Side-chain replacements in an antibody Fv modelled against a Streptomyces DUF317 domain-containing protein

The target was a DUF317 domain-containing protein from Streptomyces: MSEYNIYAGHRQPQAPVVTLAKTLWADLEAAFGIRFSGDADGQSPSFTWRDNERWLSIWVAVPPDLDEPHHSHPARVTANQPDSDAWAHRVFNALEATNRYSLFMIEDDEDLVRTNSELARTQWEDR

The starting Fv, numbered sequentially along each chain (prefixes H: and L:, with target residues unprefixed), was: VH: EVQLQQSGAELVKAGASVKLSCPASGLNFTLHILHWVKQRPEQGLEWIGRIFPLDGKTKFDPKFQGKATITADTSSNTAYLQLSSLTSEDTAVYYCARSKTNVLLYWGQGTTLTVSS VL: DIQMTQSSSSFSVSLGDRVTITCKATEDVGKKFAWYQQKPGSAPRLLISGASTLQTGVPSRFSGSGSGKDYTLSITSLQTEDVATYYCQQKLGALTTFGGGTKLEIK

The two are predicted to dock like this:
């Protein structure tokens, strides 16, 4: 079973990292009518939701990792489902539709599957 | 230049543990998966497991669960393989390898481990 | 668990031969498949990724093909430096598996 991680940052990376967690939490709850459990106000925010088939979690690195593209994308949104990438793509679409985020999606920690940032694509390919 | 400069040969008594090292350079250590592969004398390759140094998460072939531990130190750009409760079956060459695009593209030279009675 | 079976453990070959090495997976691996060459005393080297893509520096006499469960490595006009052991590998998801290897030996 493949794992999908969507790395997210602010389009304008001036905002504090902890506000990124609250914004992601609110946008995803609104998009899918779900309720996360976890701590949005902690030093390294982490929260999760699941049903019988789908997993969704948000974790934010505080401080951000030093290496690009992860430095500019300190949030990791994990969106998994048995034997399908459809859930991961729906989560990506929901975040992209807000126009708030720079996003790149990695399969199995290795394959860049999707991004809305050509800079992130270049940084990933040159890593 | 990508380099994986594995530690030198080890001779260790059965029942002990050993920790093999794999210093790596030339690619971003934190952002590339590192693998360990075993090859017993005159035998094929056996994948042991992998680590993603960014988050430290590991995956193992079930045959090595409980036998092998894989760690990474991002301050020294070094991965480690620890093998416990050594037996003669652990006598082998151990390779580290780095993947890029889902293949093991760069390989170390191997570390020979000999387990004596 | 995906198992990888290489059809022969060894071949006796002559220089200039066309050699075909096969590998069968127990499940469809969707061309997440690679071939490696290992010479005695050396680490393995990647030859082919994605079932058919030659790595930089690999001679054009090597080719890979296949899909689903069945994959083939071909060497046209065998050279002395091609005497080695060849391993297939699948990489579907986070786990990976090597085949048992096929050793080429000169007659």
């Amino acid at each position: 079973m493949s794992e999908y991680n969507i790395y997210a940052g602010h389009r304008q990376p001036q905002a504090p990292v902890v506000t990124l967690a609250k914004t992601l939490w609110a946008d995803l709850e609104a998009a899918f009518g779900i309720r996360f459990s976890g701590d949005a106000d902690g030093q390294s925010p982490s929260f999760t939701w699941r049903d019988n088939e789908r997993w969704l979690s948000i974790w934010v690195a505080v401080p951000p990792d030093l290496d690009e593209p992860h430095h500019s994308h300190p949030a990791r949104v994990t969106a998994n489902q048995p034997d399908s990438d459809a859930w991961a793509h729906r989560v990506f679409n929901a975040l992209e539709a807000t126009n708030r985020y720079s996003l790149f999606m990695i399969e199995d920690d290795e394959d860049l599957v999707r991004t809305n940032s050509e800079l992130a694509r270049t940084q990933w390919e040159d890593r | 230049e990508v380099q994986l400069q594995q530690s030198g040969a080890e001779l260790v008594k059965a029942g002990a543990s050993v920790k093999l090292s794999c210093p790596a350079s030339g690619l971003n250590f934190t952002l590339h998966i590192l693998h360990w592969v075993k090859q017993r004398p005159e035998q094929g390759l056996e994948w042991i497991g992998r680590i993603f140094p960014l988050d430290g998460k590991t995956k193992f072939d079930p045959k090595f669960q409980g036998k092998a531990t894989i760690t990474a130190d991002t301050s020294s750009n070094t991965a480690y393989l620890q093998l416990s409760s050594l037996t003669s079956e652990d006598t082998a060459v151990y390779y580290c390898a780095r993947s890029k695009t889902n293949v093991l593209l760069y390989w170390g030279q191997g570390t020979t481990l000999t387990v004596s009675s | 668990d995906i198992q990888m079976t290489q059809s022969s453990s060894s071949f006796s070959v002559s220089l200039g031969d066309r050699v075909t090495i096969t590998c069968k997976a127990t499940e469809d691996v969707g061309k997440k498949f690679a071939w490696y060459q290992q010479k005695p005393g050396s680490a393995p080297r990647l030859l082919i990724s994605g079932a058919s893509t030659l790595q930089t520096g690999v001679p054009s006499r090597f080719s890979g093909s296949g899909s689903g469960k069945d994959y083939t490595l071909s060497i046209t006009s065998l050279q002395t430096e091609d005497v080695a052991t060849y391993y297939c590998q699948q990489k579907l998801g986070a786990l990976t598996t090597f085949g048992g290897g096929t050793k080429l030996e000169i007659k």

All structures were computed, and effects on binding were inferred from scoring the predicted interfaces rather than measured.

Trial 1 tested H:L31D in CDR-H1, where the leucine lay against H70 and R127 and hydrogen-bonded to R127 through its backbone. The variant was a far poorer predicted binder. It could not be placed reliably, perhaps because a nonpolar contact had given way to a negative charge near D67 and E68.

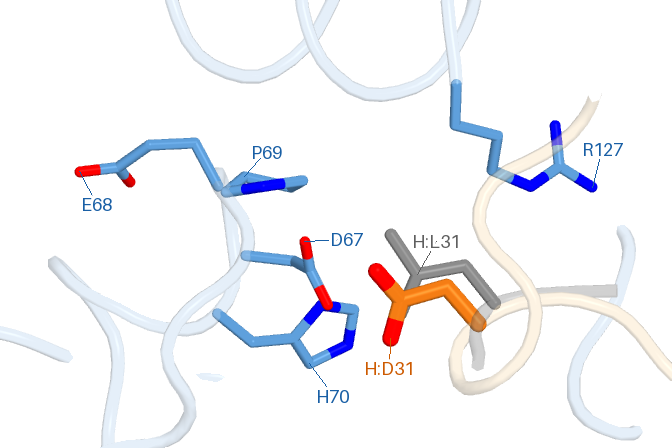
H:L31D overlaid on the parent pose near D67, H70 and R127, with the old side chain gray, the new one orange and target residues blue. These views use one predicted model apiece and draw its polar contacts as dashes; the discussion ignores those that don't recur across predictions.

Trial 2 made H:S99T at a CDR-H3 serine that hydrogen-bonded to E110. The modelled interaction became much weaker. Threonine kept the bond and also packed against E110, so the contacts did not explain the loss; there may have been little room for its extra methyl group.

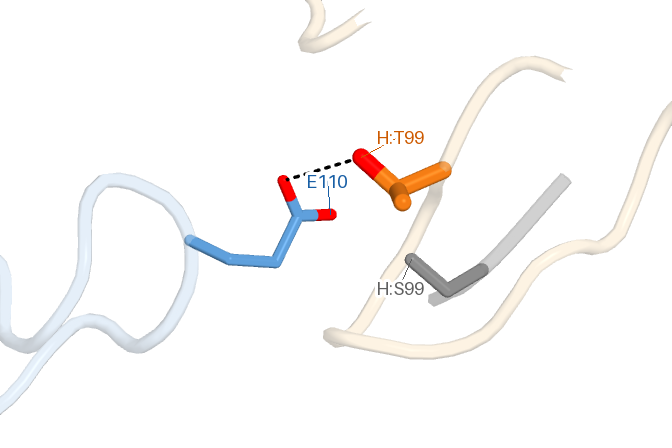
H:S99T beside E110.

Trial 3 combined H:I33Y, H:D55L and L:A94S. The isoleucine rested on D109 and E110, the aspartate formed a salt bridge with R76 while lying near the like-charged D109, and the alanine grazed D108. By the model, this variant was far less likely to bind. No dependable pose emerged. Tyrosine may have crowded the acidic D108–D111 stretch, although its effect was not isolated.

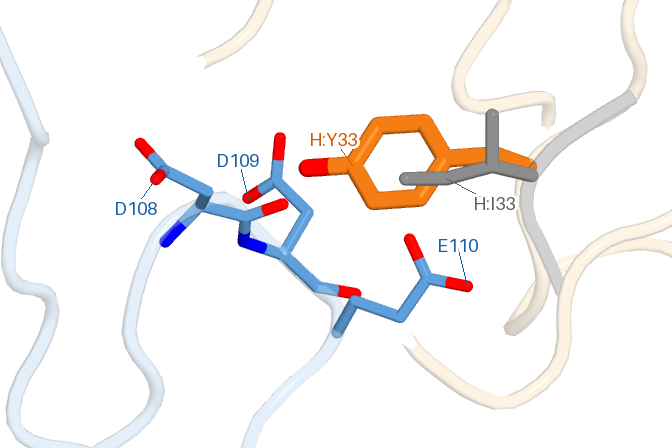
H:I33Y overlaid on the parent pose, with D108, D109 and E110.

Trial 4 introduced H:N28G, H:R50K and H:K57S. H:N28 hydrogen-bonded to D67 and, backbone to backbone, to R127. In CDR-H2, H:R50 bonded to the D108 backbone and paired with D109, while H:K57 sat near the similarly positive R76. The predicted effect was negative. Lysine retained only the D109 salt bridge, glycine scarcely reached D67, and serine found no stable partner. H:L31 lost R127 and H:F52 lost D109, and these losses together apparently outweighed new packing on D67 and W59.

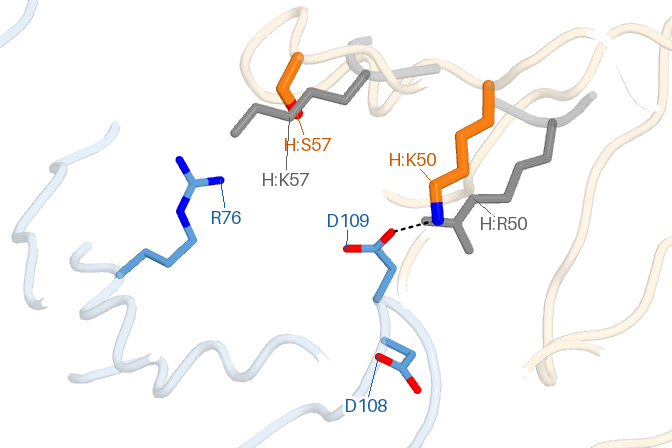
H:R50K and H:K57S with R76, D108 and D109.

In trial 5, H:S99R replaced the serine bonded to E110. The variant was far inferior by the score, and its placement was uncertain. Although arginine complements glutamate in charge, this result and that for threonine suggested that size mattered more here.

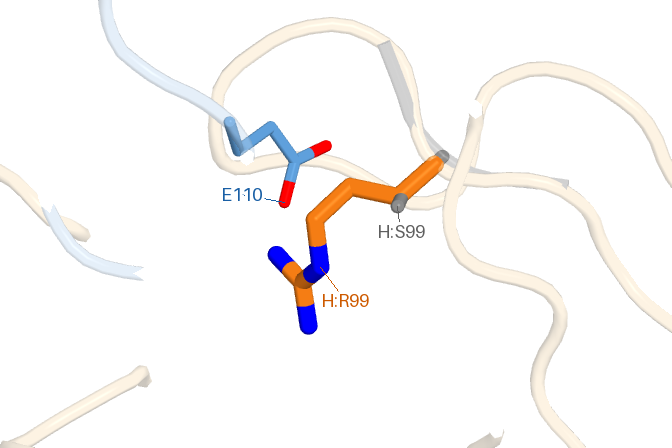
H:S99R overlaid on the parent pose near E110.

Trial 6 joined H:K57Y, H:N102M and L:G93S. The lysine lay near R76, the CDR-H3 asparagine hydrogen-bonded to D111 and through its backbone to E110, and the glycine brushed S2 and D108. A much poorer predicted binder resulted. Without a trustworthy pose, the loss could not be traced to any one replacement.

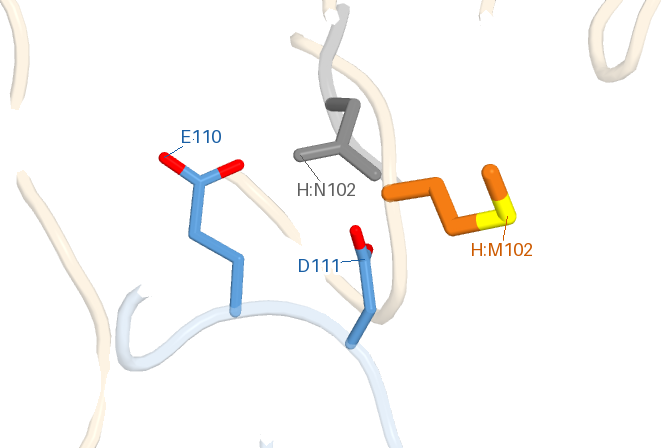
H:N102M with E110 and D111.

Trial 7 comprised H:N28R, H:F52H and H:N102S. H:N28 bonded to D67 and R127, H:F52 leaned on D109, and H:N102 bonded to E110 and D111. The modelled interaction weakened. Arginine formed a salt bridge with D67 but lost the R127 backbone bond, histidine added a hydrogen bond to D109, and serine preserved both of its predecessor's bonds. These mostly favorable contacts offered no clear explanation.

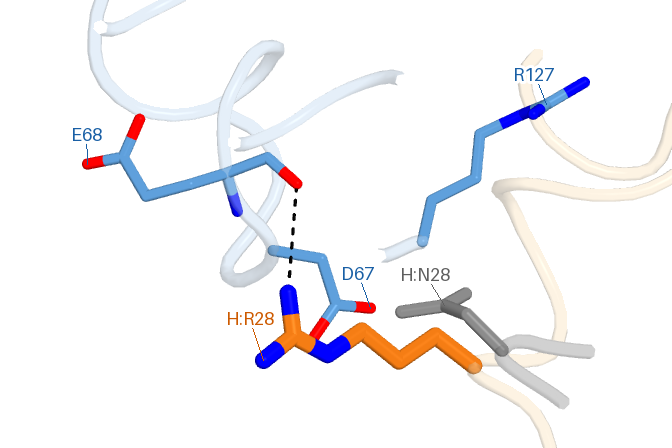
H:N28R with D67, E68 and R127.

Trial 8 applied H:L31V, H:F52L and H:D55Y to the leucine on H70 and R127, the phenylalanine on D109 and the aspartate paired with R76. The predicted effect was strongly negative. Valine reached only H70, and the new leucine still met D109. Tyrosine hydrogen-bonded to Y7 and lay against W59 and R76, while H:K57 gained a salt bridge with D109. Losing the R127 contacts or the aromatic ring at H:52 may have cost more than these gains returned.

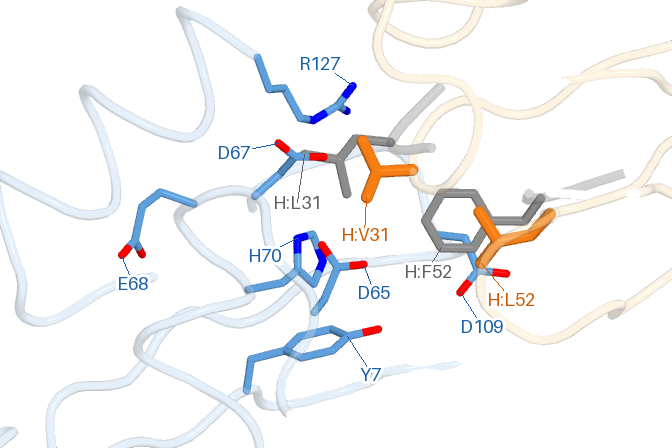
H:L31V and H:F52L with H70, D109 and R127.

Trial 9 examined H:L27D, at a CDR-H1 leucine in only marginal contact with R127. The model rated the variant less likely to bind. Aspartate made no lasting contact, and H:L31 lost its hold on R127, although H:H32 gained a hydrogen bond there and H:N28 packed against D67. The replacement probably acted indirectly, by shifting the loop.

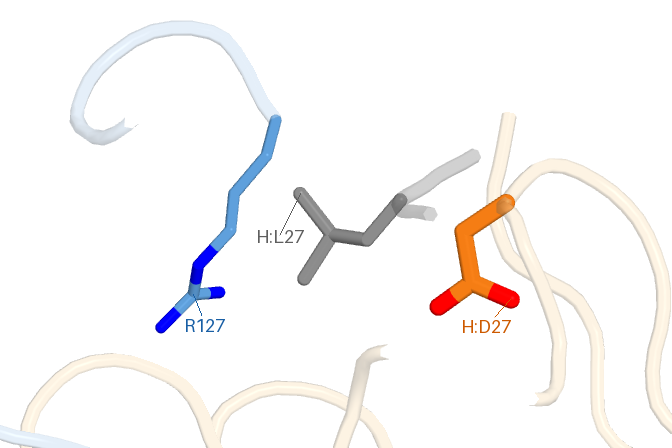
H:L27D near R127.

Trial 10 brought together H:I33P, H:D55N and H:N102Y, altering the packing on D109 and E110, the salt bridge with R76, and the bonds to E110 and D111, respectively. By the score, the result was greatly inferior. The model settled on no reliable arrangement. Proline might have distorted CDR-H1, but the other replacements could also have contributed.

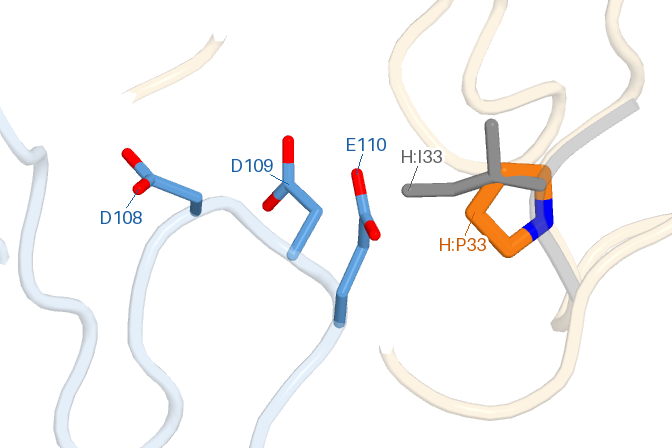
H:I33P overlaid on the parent pose, with D108, D109 and E110.

Trial 11 made H:N102H alone, at the asparagine bonded to E110 and D111. The modelled interaction became stronger, and this variant became the parent sequence. Histidine only skimmed D111, so its own contacts did not account for the gain. A small repositioning of the Fv may have helped: H:T30 and H:L31 now packed against L66 and H:H32 hydrogen-bonded to R127, while the H:N28 bond to D67 and the H:L31 packing on R127 disappeared.

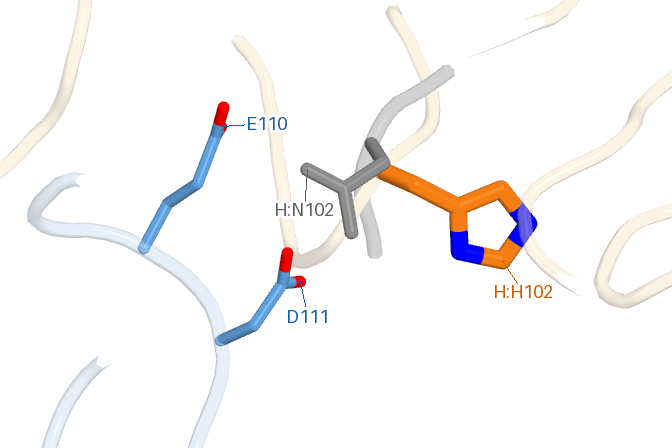
H:N102H with E110 and D111.

Trial 12 tested L:K91G in CDR-L3. In the new parent sequence, this lysine lay against E110 and formed salt bridges with E110 and D111. The variant was a poorer predicted binder. Glycine made no persistent contact, and CDR-H1 reverted toward its earlier contacts. Removing a positive charge from between two carboxylates was the likely cost.

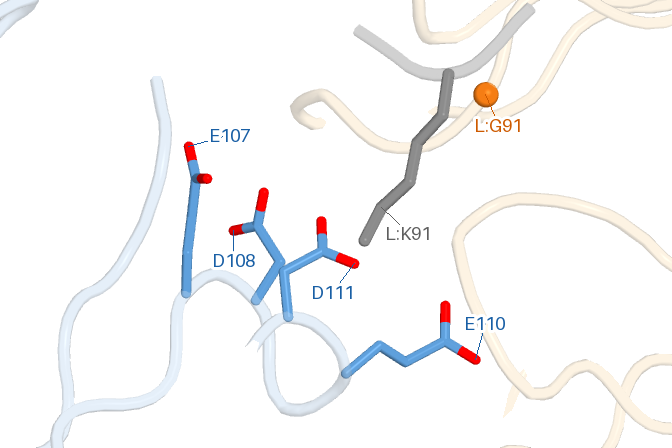
L:K91G with E107, D108, E110 and D111.

Trial 13 combined H:N28D, H:F52L and H:S99N. The asparagine lightly touched L66 and D67, the phenylalanine covered D109, and the serine bonded to E110. Binding became far less likely, by the model, and no pose was convincing. Charge repulsion near D67, loss of the ring and a larger side chain at H:99 were all plausible causes.

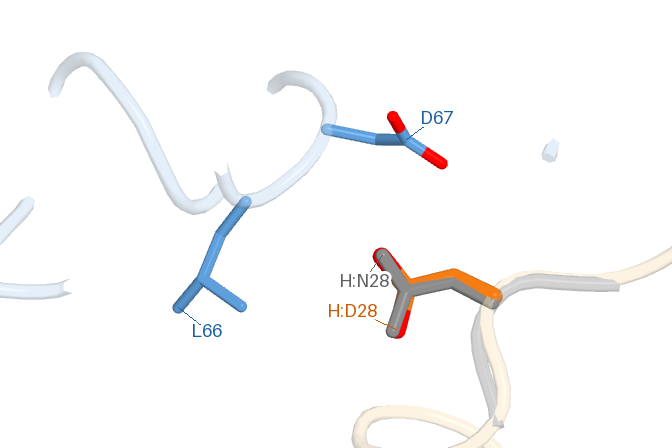
H:N28D overlaid on the parent pose near L66 and D67.

Trial 14 introduced H:D55T, H:K57N and L:A94G. The aspartate formed a salt bridge with R76, the lysine now formed one with E3, and the alanine grazed D108. The predicted effect was positive, and all three replacements joined H:N102H in the parent sequence. Threonine packed against R76, asparagine hydrogen-bonded to E3 and D109, and the glycine backbone bonded to D108. CDR-H1 left L66 and regained its D67 bond and leucine packing on R127. Compact neutral residues may have fitted better around D108 and D109, though none could be credited individually.

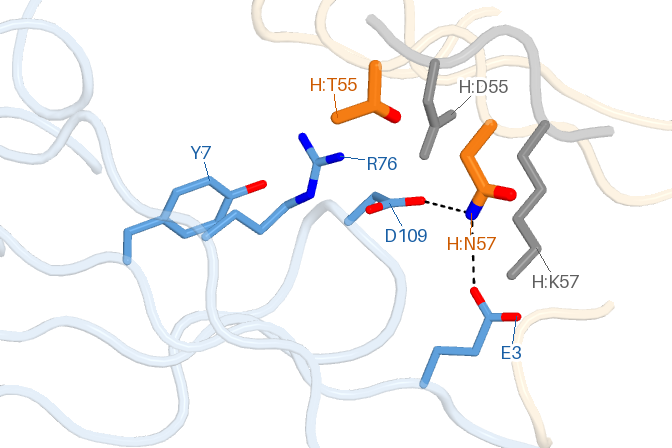
H:K57N and H:D55T with E3, Y7, R76 and D109.

Trial 15 comprised H:N28K, H:H32N and L:K91G. The asparagine bonded to D67, the histidine rested on R127, and the lysine bridged E110 and D111. The modelled interaction was essentially unchanged, and the parent sequence was retained. H:K28 packed against D67 and R127, both new CDR-H1 residues hydrogen-bonded to R127, and CDR-H3 gained backbone bonds to E110. These gains possibly offset the missing L:K91 salt bridges and lost CDR-H2 contacts with M1, E3 and R76.

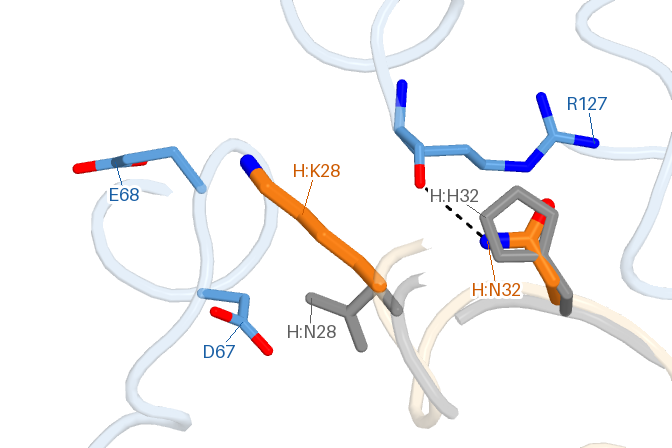
H:N28K and H:H32N with D67, E68 and R127.

Trial 16 made H:I33R, H:F52K and L:G94R, at the isoleucine on D109 and E110, the phenylalanine on D109 and the glycine bonded to D108. The variant proved far inferior by the score and could not be positioned with confidence. Despite the acidic surface, long cationic side chains probably did not fit at one or more of these close contacts.

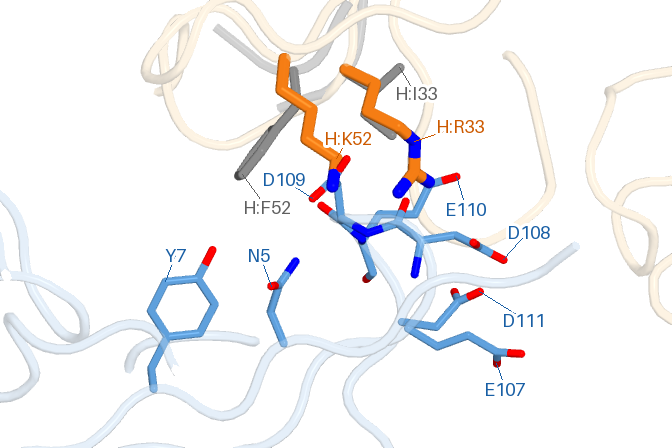
H:I33R and H:F52K overlaid on the parent pose, with N5, Y7 and E107–D111.

Trial 17 tested H:L31W at the leucine contacting H70 and R127. The predicted effect was negative. Tryptophan spread over D65, D67 and H70 but gave up R127, and H:L54 lost its packing on D65 and H70. The large ring appeared to displace its neighbor.

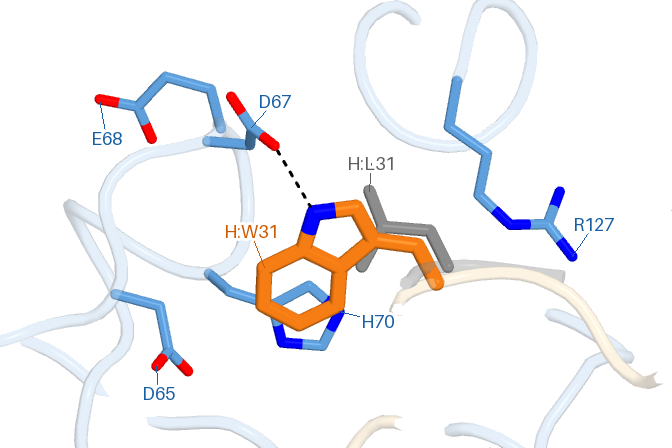
H:L31W with D65, D67, H70 and R127.

The best design came from trial 14 and carried H:D55T, H:K57N, H:N102H and L:A94G. It was a far better predicted binder than the starting Fv, with a confidently modelled interface: VH: EVQLQQSGAELVKAGASVKLSCPASGLNFTLHILHWVKQRPEQGLEWIGRIFPLTGNTKFDPKFQGKATITADTSSNTAYLQLSSLTSEDTAVYYCARSKTHVLLYWGQGTTLTVSS VL: DIQMTQSSSSFSVSLGDRVTITCKATEDVGKKFAWYQQKPGSAPRLLISGASTLQTGVPSRFSGSGSGKDYTLSITSLQTEDVATYYCQQKLGGLTTFGGGTKLEIK

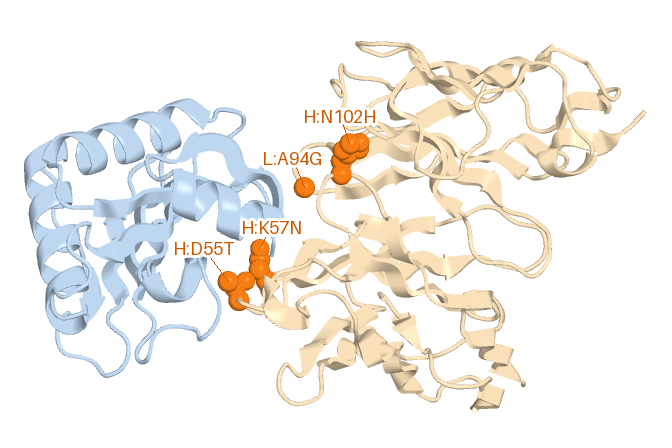
The final complex, with the target pale blue, the binder pale orange and side chains differing from the start as orange spheres.

Overall, the predictions favored a binder that surrounded the acidic E107–D111 stretch with positive charges at H:R50, H:K59, L:K32 and L:K91, while keeping nonpolar packing at H:I33 and H:F52. Small neutral hydrogen-bonding partners suited the same stretch: serine at H:99, asparagine at H:57 and the glycine backbone at L:94. Threonine at H:55 lay against R76, and histidine was preferred to asparagine at H:102 despite little direct contact. At the second patch, formed by D65, D67, H70 and R127, the model favored medium-sized nonpolar residues at H:L31 and H:L54, supported by polar ones at H:28 and H:32. It disfavored acidic residues at H:27 or H:31, a bulky ring at H:31, enlargement of H:S99 and uncompensated removal of L:K91. Every combination that replaced H:I33 or H:F52 was also a poorer predicted binder, even when it added charge complementary to the target.